# A nanobody against formylmethanofuran dehydrogenase

The target was formylmethanofuran dehydrogenase from unclassified Candidatus Bathyarchaeota.

Target sequence: MIVHGDVGNEAGCYMRGGTIKIHGDAGEFAGIHMQGGEILIMGNSHGRPGASMVKGKIAICGHVSSVLPTFTIEDLREKVKICGERIEGQFYLFEGDHAEGGSGRLYISRDRNPQLRSYERYL

Starting nanobody, numbered sequentially along the chain: EVQLVESGGGLVQPGGSLTLSCAASGFLIRNAFVAWYRQAPGKKRELVAFILNDDSTKYMDSVKGRFTISRDNAKNSVYLQMNSLRAEDTAVYYCAALDLVTGRNSWGQGTLVTVSS

Co-folded model of the target and the binder:
Amino acid sequence: MIVHGDVGNEAGCYMRGGTIKIHGDAGEFAGIHMQGGEILIMGNSHGRPGASMVKGKIAICGHVSSVLPTFTIEDLREKVKICGERIEGQFYLFEGDHAEGGSGRLYISRDRNPQLRSYERYL
Amino acid sequence: EVQLVESGGGLVQPGGSLTLSCAASGFLIRNAFVAWYRQAPGKKRELVAFILNDDSTKYMDSVKGRFTISRDNAKNSVYLQMNSLRAEDTAVYYCAALDLVTGRNSWGQGTLVTVSS
């Protein structure tokens, strides 16, 4: 699924598989309750992406308004492979949502999110 | 300056109790989502409990019935009451917060809890 513009809140809610590519911005709770699949957001995201996610992959190439404290930083990657694409650039890799025992992968652009640099001391 | 500072860790015998504190400065804890984590030697950091800004709480299975998280907005602090402590509770305990007003994440530096005879 390809969206050429923006989407609202809860993009990919309860997603179990497949891909969603969003060329624009997303609202709050992208990937909420996600159980599998991949979501690529080329633009910005409002807060709390991946809330209650169990599995799957989310990548945000723009700015994110907030990250839940139930996600832990795992790595800093030089690229992300998602939705059949290779996106070059540094991405923080977060794992969560730990409130659900989840092992989902949340990739967030380093350069677009200077407010997240404090996480680097936990790598 | 935004800070979280944990305190209250120490050495305790099995079956004992401790209260950990997480004091916030630079933002209001009443507007925050707060989690406690712990990290035992050689293990990954694991979620223990969390409290929402409306005081709803959730506990991981390993601590349910033994640990209680609470908030005191007047002291700008969150607490973790730990009862019936076991050797496997030995870890460095961290608090983490999301300030819902600014979207800013903060982590404390941790407080060591040792449960040993």

All structures and outcomes here were computed, and none was confirmed by experiment.

## The CDR2 edge and the base of CDR3

Round 1 made S56D in the binder's CDR2, where Ser56 had no stable contact with the target. Predicted binding was improved, and this variant became the template, the design on which further substitutions were made. Asp56 did not engage the target either, although binder Met60 now lay against target Ala99. The contacts offered no clear explanation for the gain.

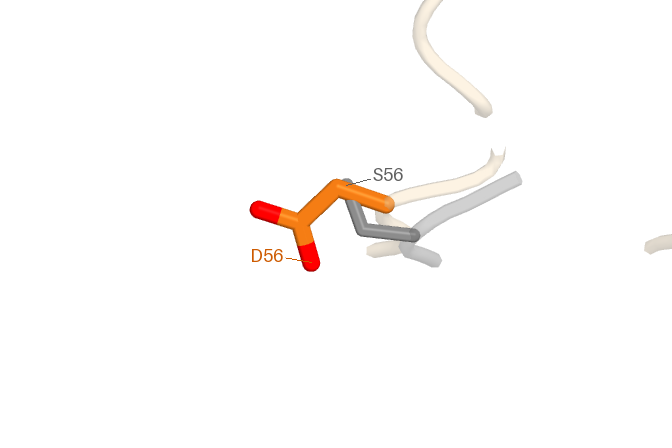
S56D, with the old side chain in gray and the new in orange; target residues, blue in close-ups, are too distant to appear here. Each close-up shows one of several predicted models, with close polar atoms joined by dashes; the description keeps to bonds found in a majority of the models.

Round 2 tested N105A in CDR3. Asn105 hydrogen-bonded to the backbone of target Val67 and to target Tyr119, against which it also rested. Predicted affinity fell sharply, and the nanobody could no longer be placed reliably. Alanine lacks the amide that probably tied this target loop and helix to the binder.

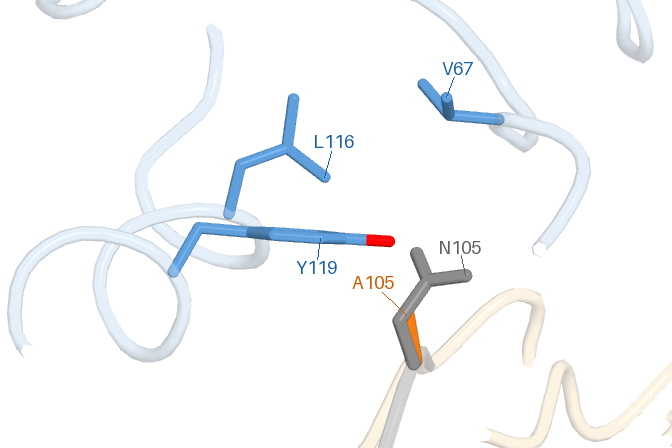
N105A beside target Val67, Leu116 and Tyr119.

Round 3 combined K58N/A96L. Lys58 in CDR2 formed a salt bridge with target Glu100 and a hydrogen bond to the backbone of target Ala99, while Ala96 in CDR3 just grazed target Pro69. The pair was predicted to impair binding severely. No dependable complex emerged, and although losing the salt bridge may have contributed, the two effects could not be separated.

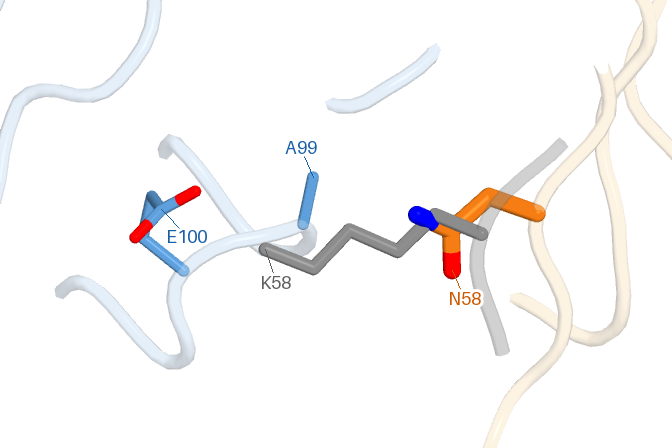
K58N near target Ala99 and Glu100.

In round 4, K58V alone replaced the lysine that held target Ala99 and Glu100. Predicted binding was reduced. Val58 still touched Ala99 but made neither polar interaction, and binder Phe50 shifted its contact from target Ala99 to Pro69. A long, positive side chain seemed to suit this acidic spot better than a short, nonpolar one.

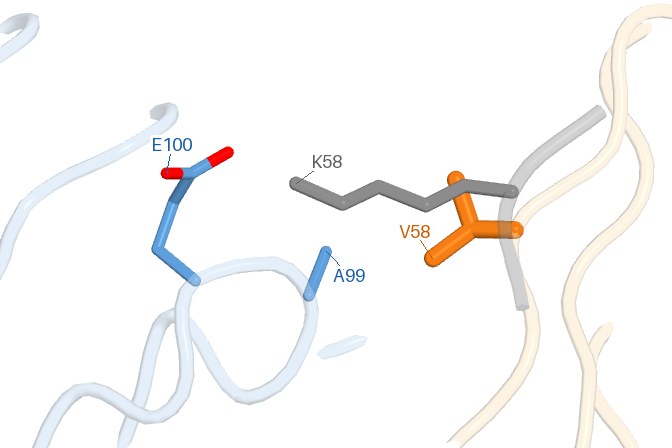
K58V with target Ala99 and Glu100.

Round 5, A96V/N105D, changed both the alanine near target Pro69 and the asparagine bonded to target Val67 and Tyr119. Predicted affinity dropped steeply, leaving no trustworthy pose. Aspartate cannot donate a hydrogen bond to a backbone carbonyl as asparagine can, a plausible cause, though the valine's share remained unknown.

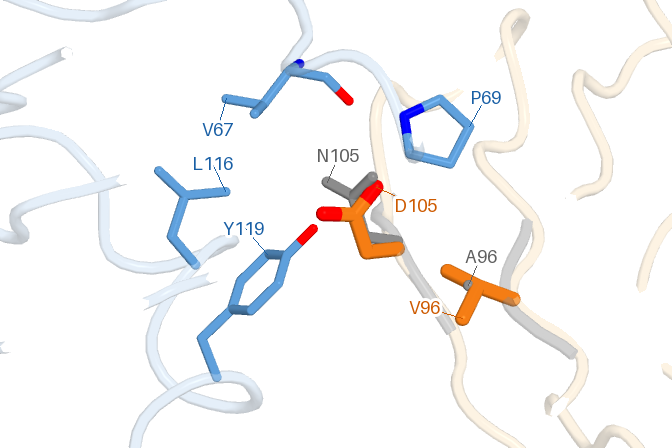
A96V/N105D laid onto the earlier design's pose, with target Val67, Pro69, Leu116 and Tyr119.

## Around target Pro69 and Thr70

Round 6 introduced F50Q in CDR2, where the phenylalanine ring lay against target Thr70 and Ala99. The substitution was predicted to impair binding. Gln50 only brushed those residues, and binder Met60 lost its contact with Ala99. A flexible polar side chain apparently covered this surface less well than a flat ring.

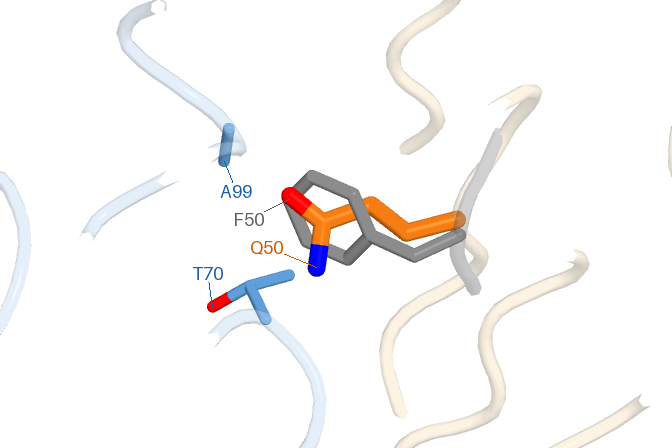
F50Q next to target Thr70 and Ala99.

Round 7 brought F50T/L98I, changing that same ring along with CDR3 Leu98, which sat against target Ser66 and Pro69. Predicted binding was greatly reduced, and the binder's placement became uncertain. Both replacements branch close to the backbone and may have fitted poorly, but neither was tested alone.

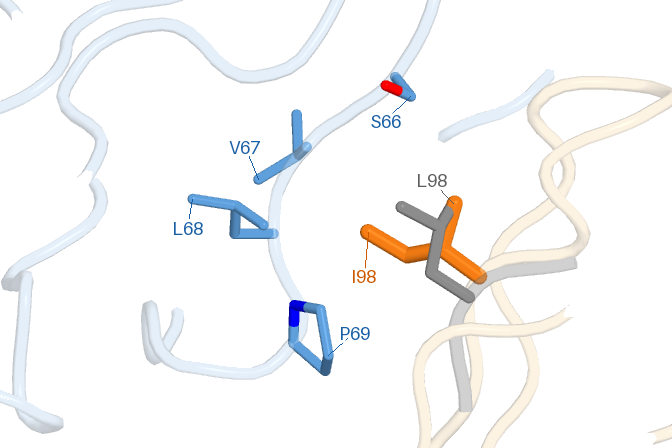
L98I alongside target Ser66, Val67, Leu68 and Pro69.

Round 8 made F33L in CDR1, where Phe33 contacted target Arg48, Leu68 and Pro69. Predicted affinity rose, and F33L joined S56D in the template. Leu33 kept only the Pro69 contact. Binder Phe50 traded target Ala99 for Pro69, and binder Lys58 lost its hydrogen bond to the Ala99 backbone. The smaller side chain may have let the binder settle better around the proline, though the contacts alone did not explain the gain.

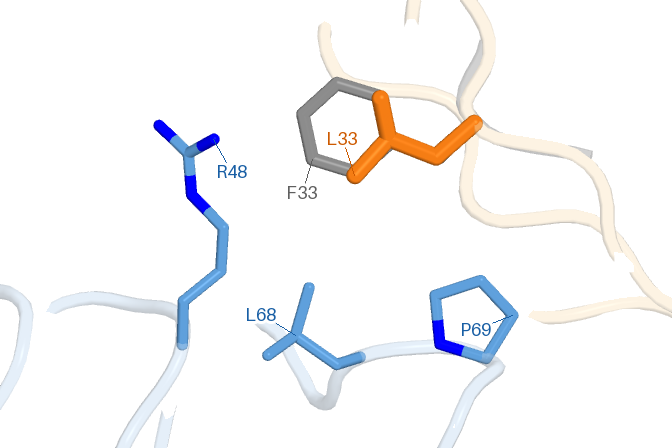
F33L with target Arg48, Leu68 and Pro69.

## CDR3, CDR1 and the region of target Arg48

Round 9 tried A96L/G103R in CDR3. Ala96 made glancing contact with target Pro69, as Gly103 did with target Ser65 and Ser66. Predicted binding was much reduced. Yet Leu96 packed against Pro69, and Arg103 formed a salt bridge with target Glu28 and a hydrogen bond to the backbone of target His46.

Elsewhere, binder Tyr37 gained a hydrogen bond to the backbone of target Phe71, and binder Leu98 reached target Arg48. However, binder Leu47 lost target Thr70 and Ala99, and binder Phe50 moved from Pro69 back to Ala99. The new contacts may have come at the expense of the central packing, with neither substitution identifiable as the cause.

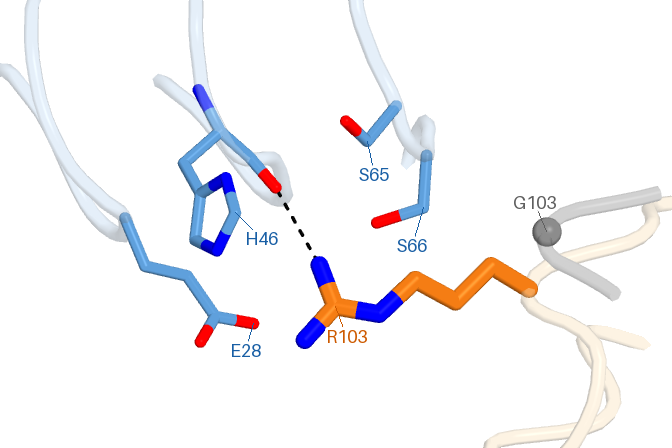
G103R among target Glu28, His46, Ser65 and Ser66.

Round 10, L100M/N105A, altered binder Leu100, which skimmed target Arg48, and the asparagine linking target Val67 and Tyr119. Predicted affinity fell heavily, with no reliable complex to inspect. N105A had done the same by itself, so the missing amide was probably explanation enough.

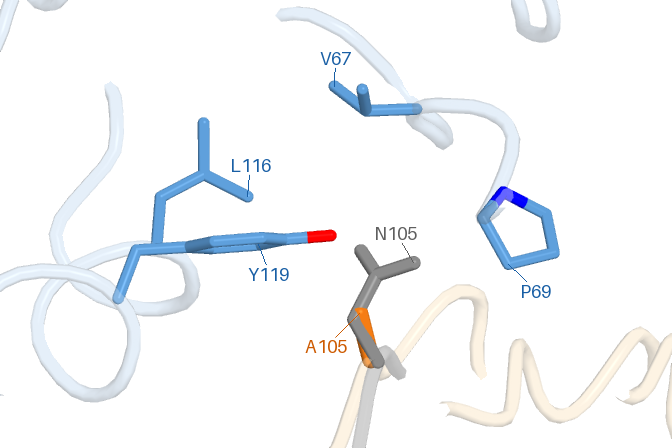
N105A with target Val67, Pro69, Leu116 and Tyr119.

In round 11, L33E put a charge where leucine rested on target Pro69. It was predicted to impair binding strongly. Glu33 nevertheless kept that contact and added a salt bridge to target Arg48. Stripping water from a carboxylate beside the proline likely cost more than the ion pair returned.

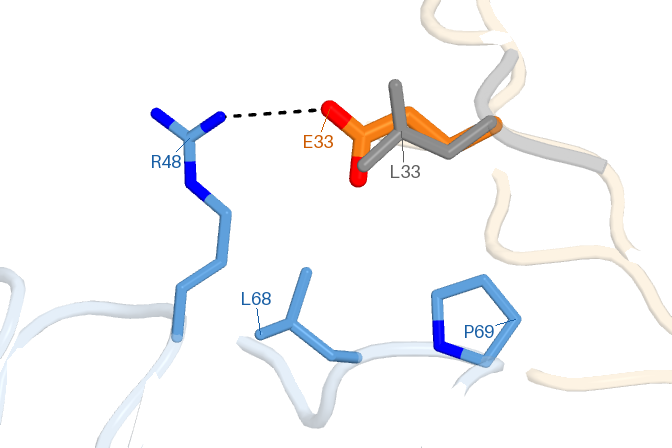
L33E near target Arg48, Leu68 and Pro69.

Round 12 applied L98D to the leucine covering target Ser66 and Pro69. A large fall in predicted affinity followed, and no convincing pose was found. The short, charged aspartate presumably could not replace leucine's nonpolar surface against the proline ring.

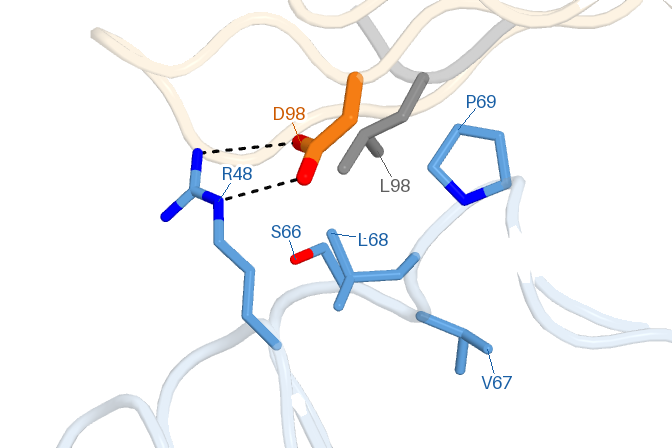
L98D beside target Arg48 and the loop from Ser66 to Pro69.

Round 13, L100V, shortened the binder side chain that lightly touched target Arg48. Predicted binding was reduced. Val100 had no persistent target contact, while binder Phe50 swapped target Pro69 for Ala99 and binder Lys58 regained its hydrogen bond to the Ala99 backbone. Leucine's reach may have mattered even at this margin.

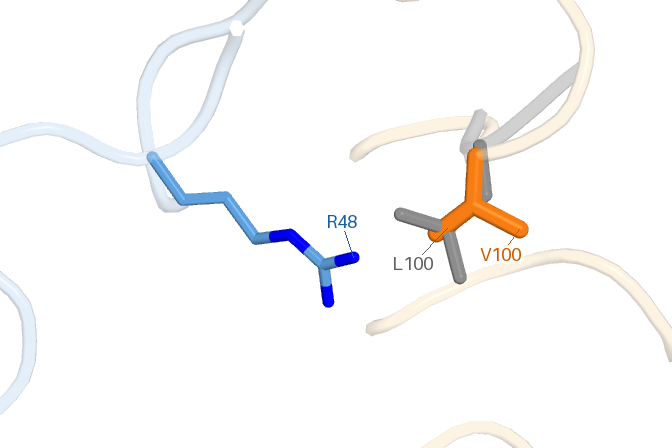
L100V and target Arg48.

## The binder surface facing the Pro69 loop

Round 14 placed an aromatic ring, through A96F, where alanine scarcely reached target Pro69. Predicted affinity fell sharply, and the complex could not be modelled with confidence. The rigid ring was probably too bulky for the space beside the target loop.

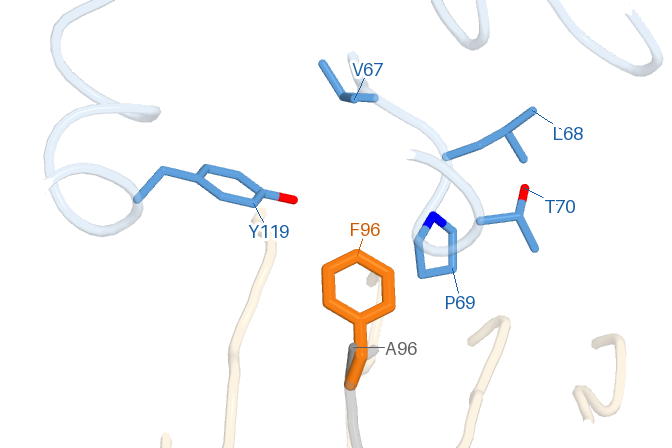
A96F laid onto the earlier design's pose, with target Val67 through Thr70 and Tyr119.

Round 15 combined A97V/L98D. Binder Ala97 grazed target Pro69, and Leu98 lay against target Ser66 and Pro69. Together they were predicted to impair binding severely, and no dependable pose resulted. Since L98D alone had behaved likewise, little could be learned about Val97.

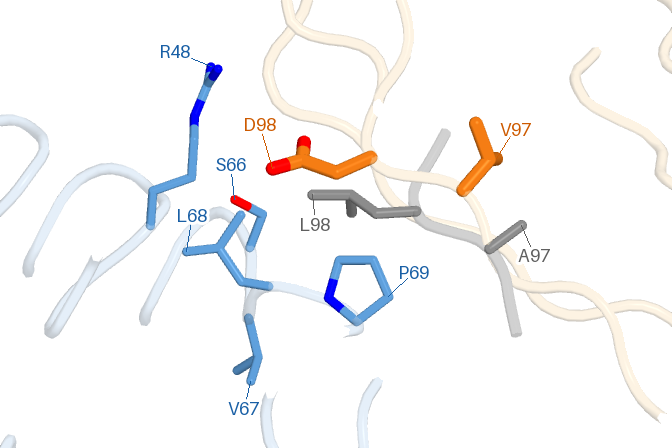
A97V/L98D with target Arg48 and Ser66 through Pro69.

Round 16 made F50M, replacing a ring that in this template contacted target Pro69 and Thr70. Predicted binding was greatly reduced. Met50 retained only Thr70, while binder Ala35 lost target Pro69 and binder Met60 lost target Ala99. Taken with F50Q, this suggested that the ring's shape mattered and that hydrophobicity alone was insufficient.

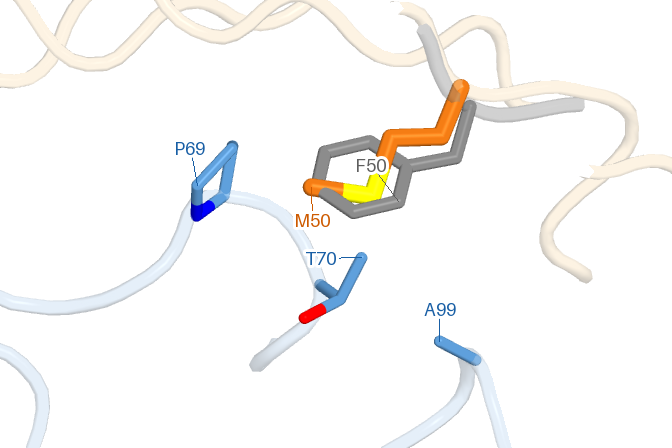
F50M near target Pro69, Thr70 and Ala99.

Round 17 tested L52E/A96I. Leu52 in CDR2 had no stable target contact, and Ala96 only brushed target Pro69. Predicted affinity rose, and both substitutions entered the template. Ile96 packed against Pro69, Glu52 made no lasting contact, and binder Met60 lost target Ala99. Isoleucine may have filled a gap too tight for phenylalanine, but without either single substitution the gain belonged to the pair.

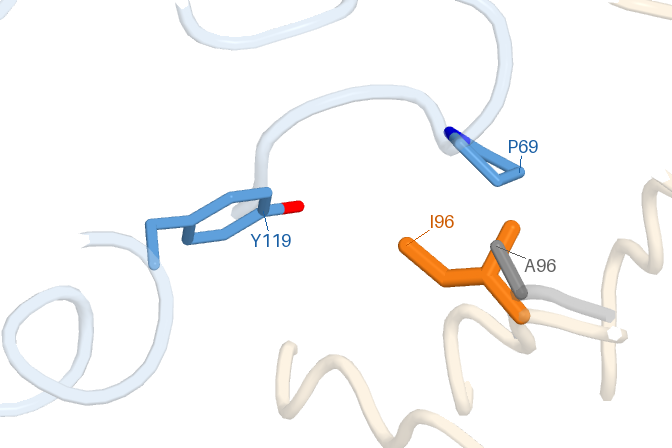
A96I with target Pro69 and Tyr119.

## The interface as a whole

The best design carried F33L/L52E/S56D/A96I. Its predicted binding was greatly improved over the start, and its interface was modelled with confidence.

Final sequence: EVQLVESGGGLVQPGGSLTLSCAASGFLIRNALVAWYRQAPGKKRELVAFIENDDDTKYMDSVKGRFTISRDNAKNSVYLQMNSLRAEDTAVYYCIALDLVTGRNSWGQGTLVTVSS

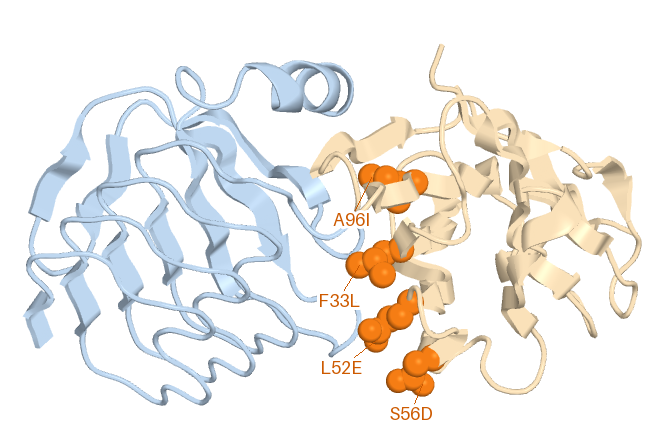
The final complex, with the target in pale blue, the binder in pale orange and side chains that differ from the start as orange spheres.

The predictions favored a snug, nonpolar surround for target Pro69, supplied by binder Leu33, Ala35, Ile96 and Leu98, with the aromatic Phe50 against target Thr70. On the flanks they favored the amide of binder Asn105 for target Val67 and Tyr119, the positive charge of binder Lys58 for target Glu100, and the reach of binder Leu100 toward target Arg48. The binder's acidic Glu52 and Asp56 accompanied gains without any clear interface role.

The binder's framework contributed too, though it was never varied. Tyr37 hydrogen-bonded to the backbone of target Pro69, Lys44 paired with target Glu74, and Leu47 covered target Thr70, His98 and Ala99. Arg45 and Trp107 met target Tyr122, with the tryptophan also against target Tyr119.

The predictions disfavored acidic side chains at binder positions 33 and 98, phenylalanine at 96, valine at 100, and removal of the ring at 50, the lysine at 58 or the amide at 105. Neither variant that added a salt bridge improved predicted binding, so the fit around the proline loop appeared to matter more than extra charge pairs.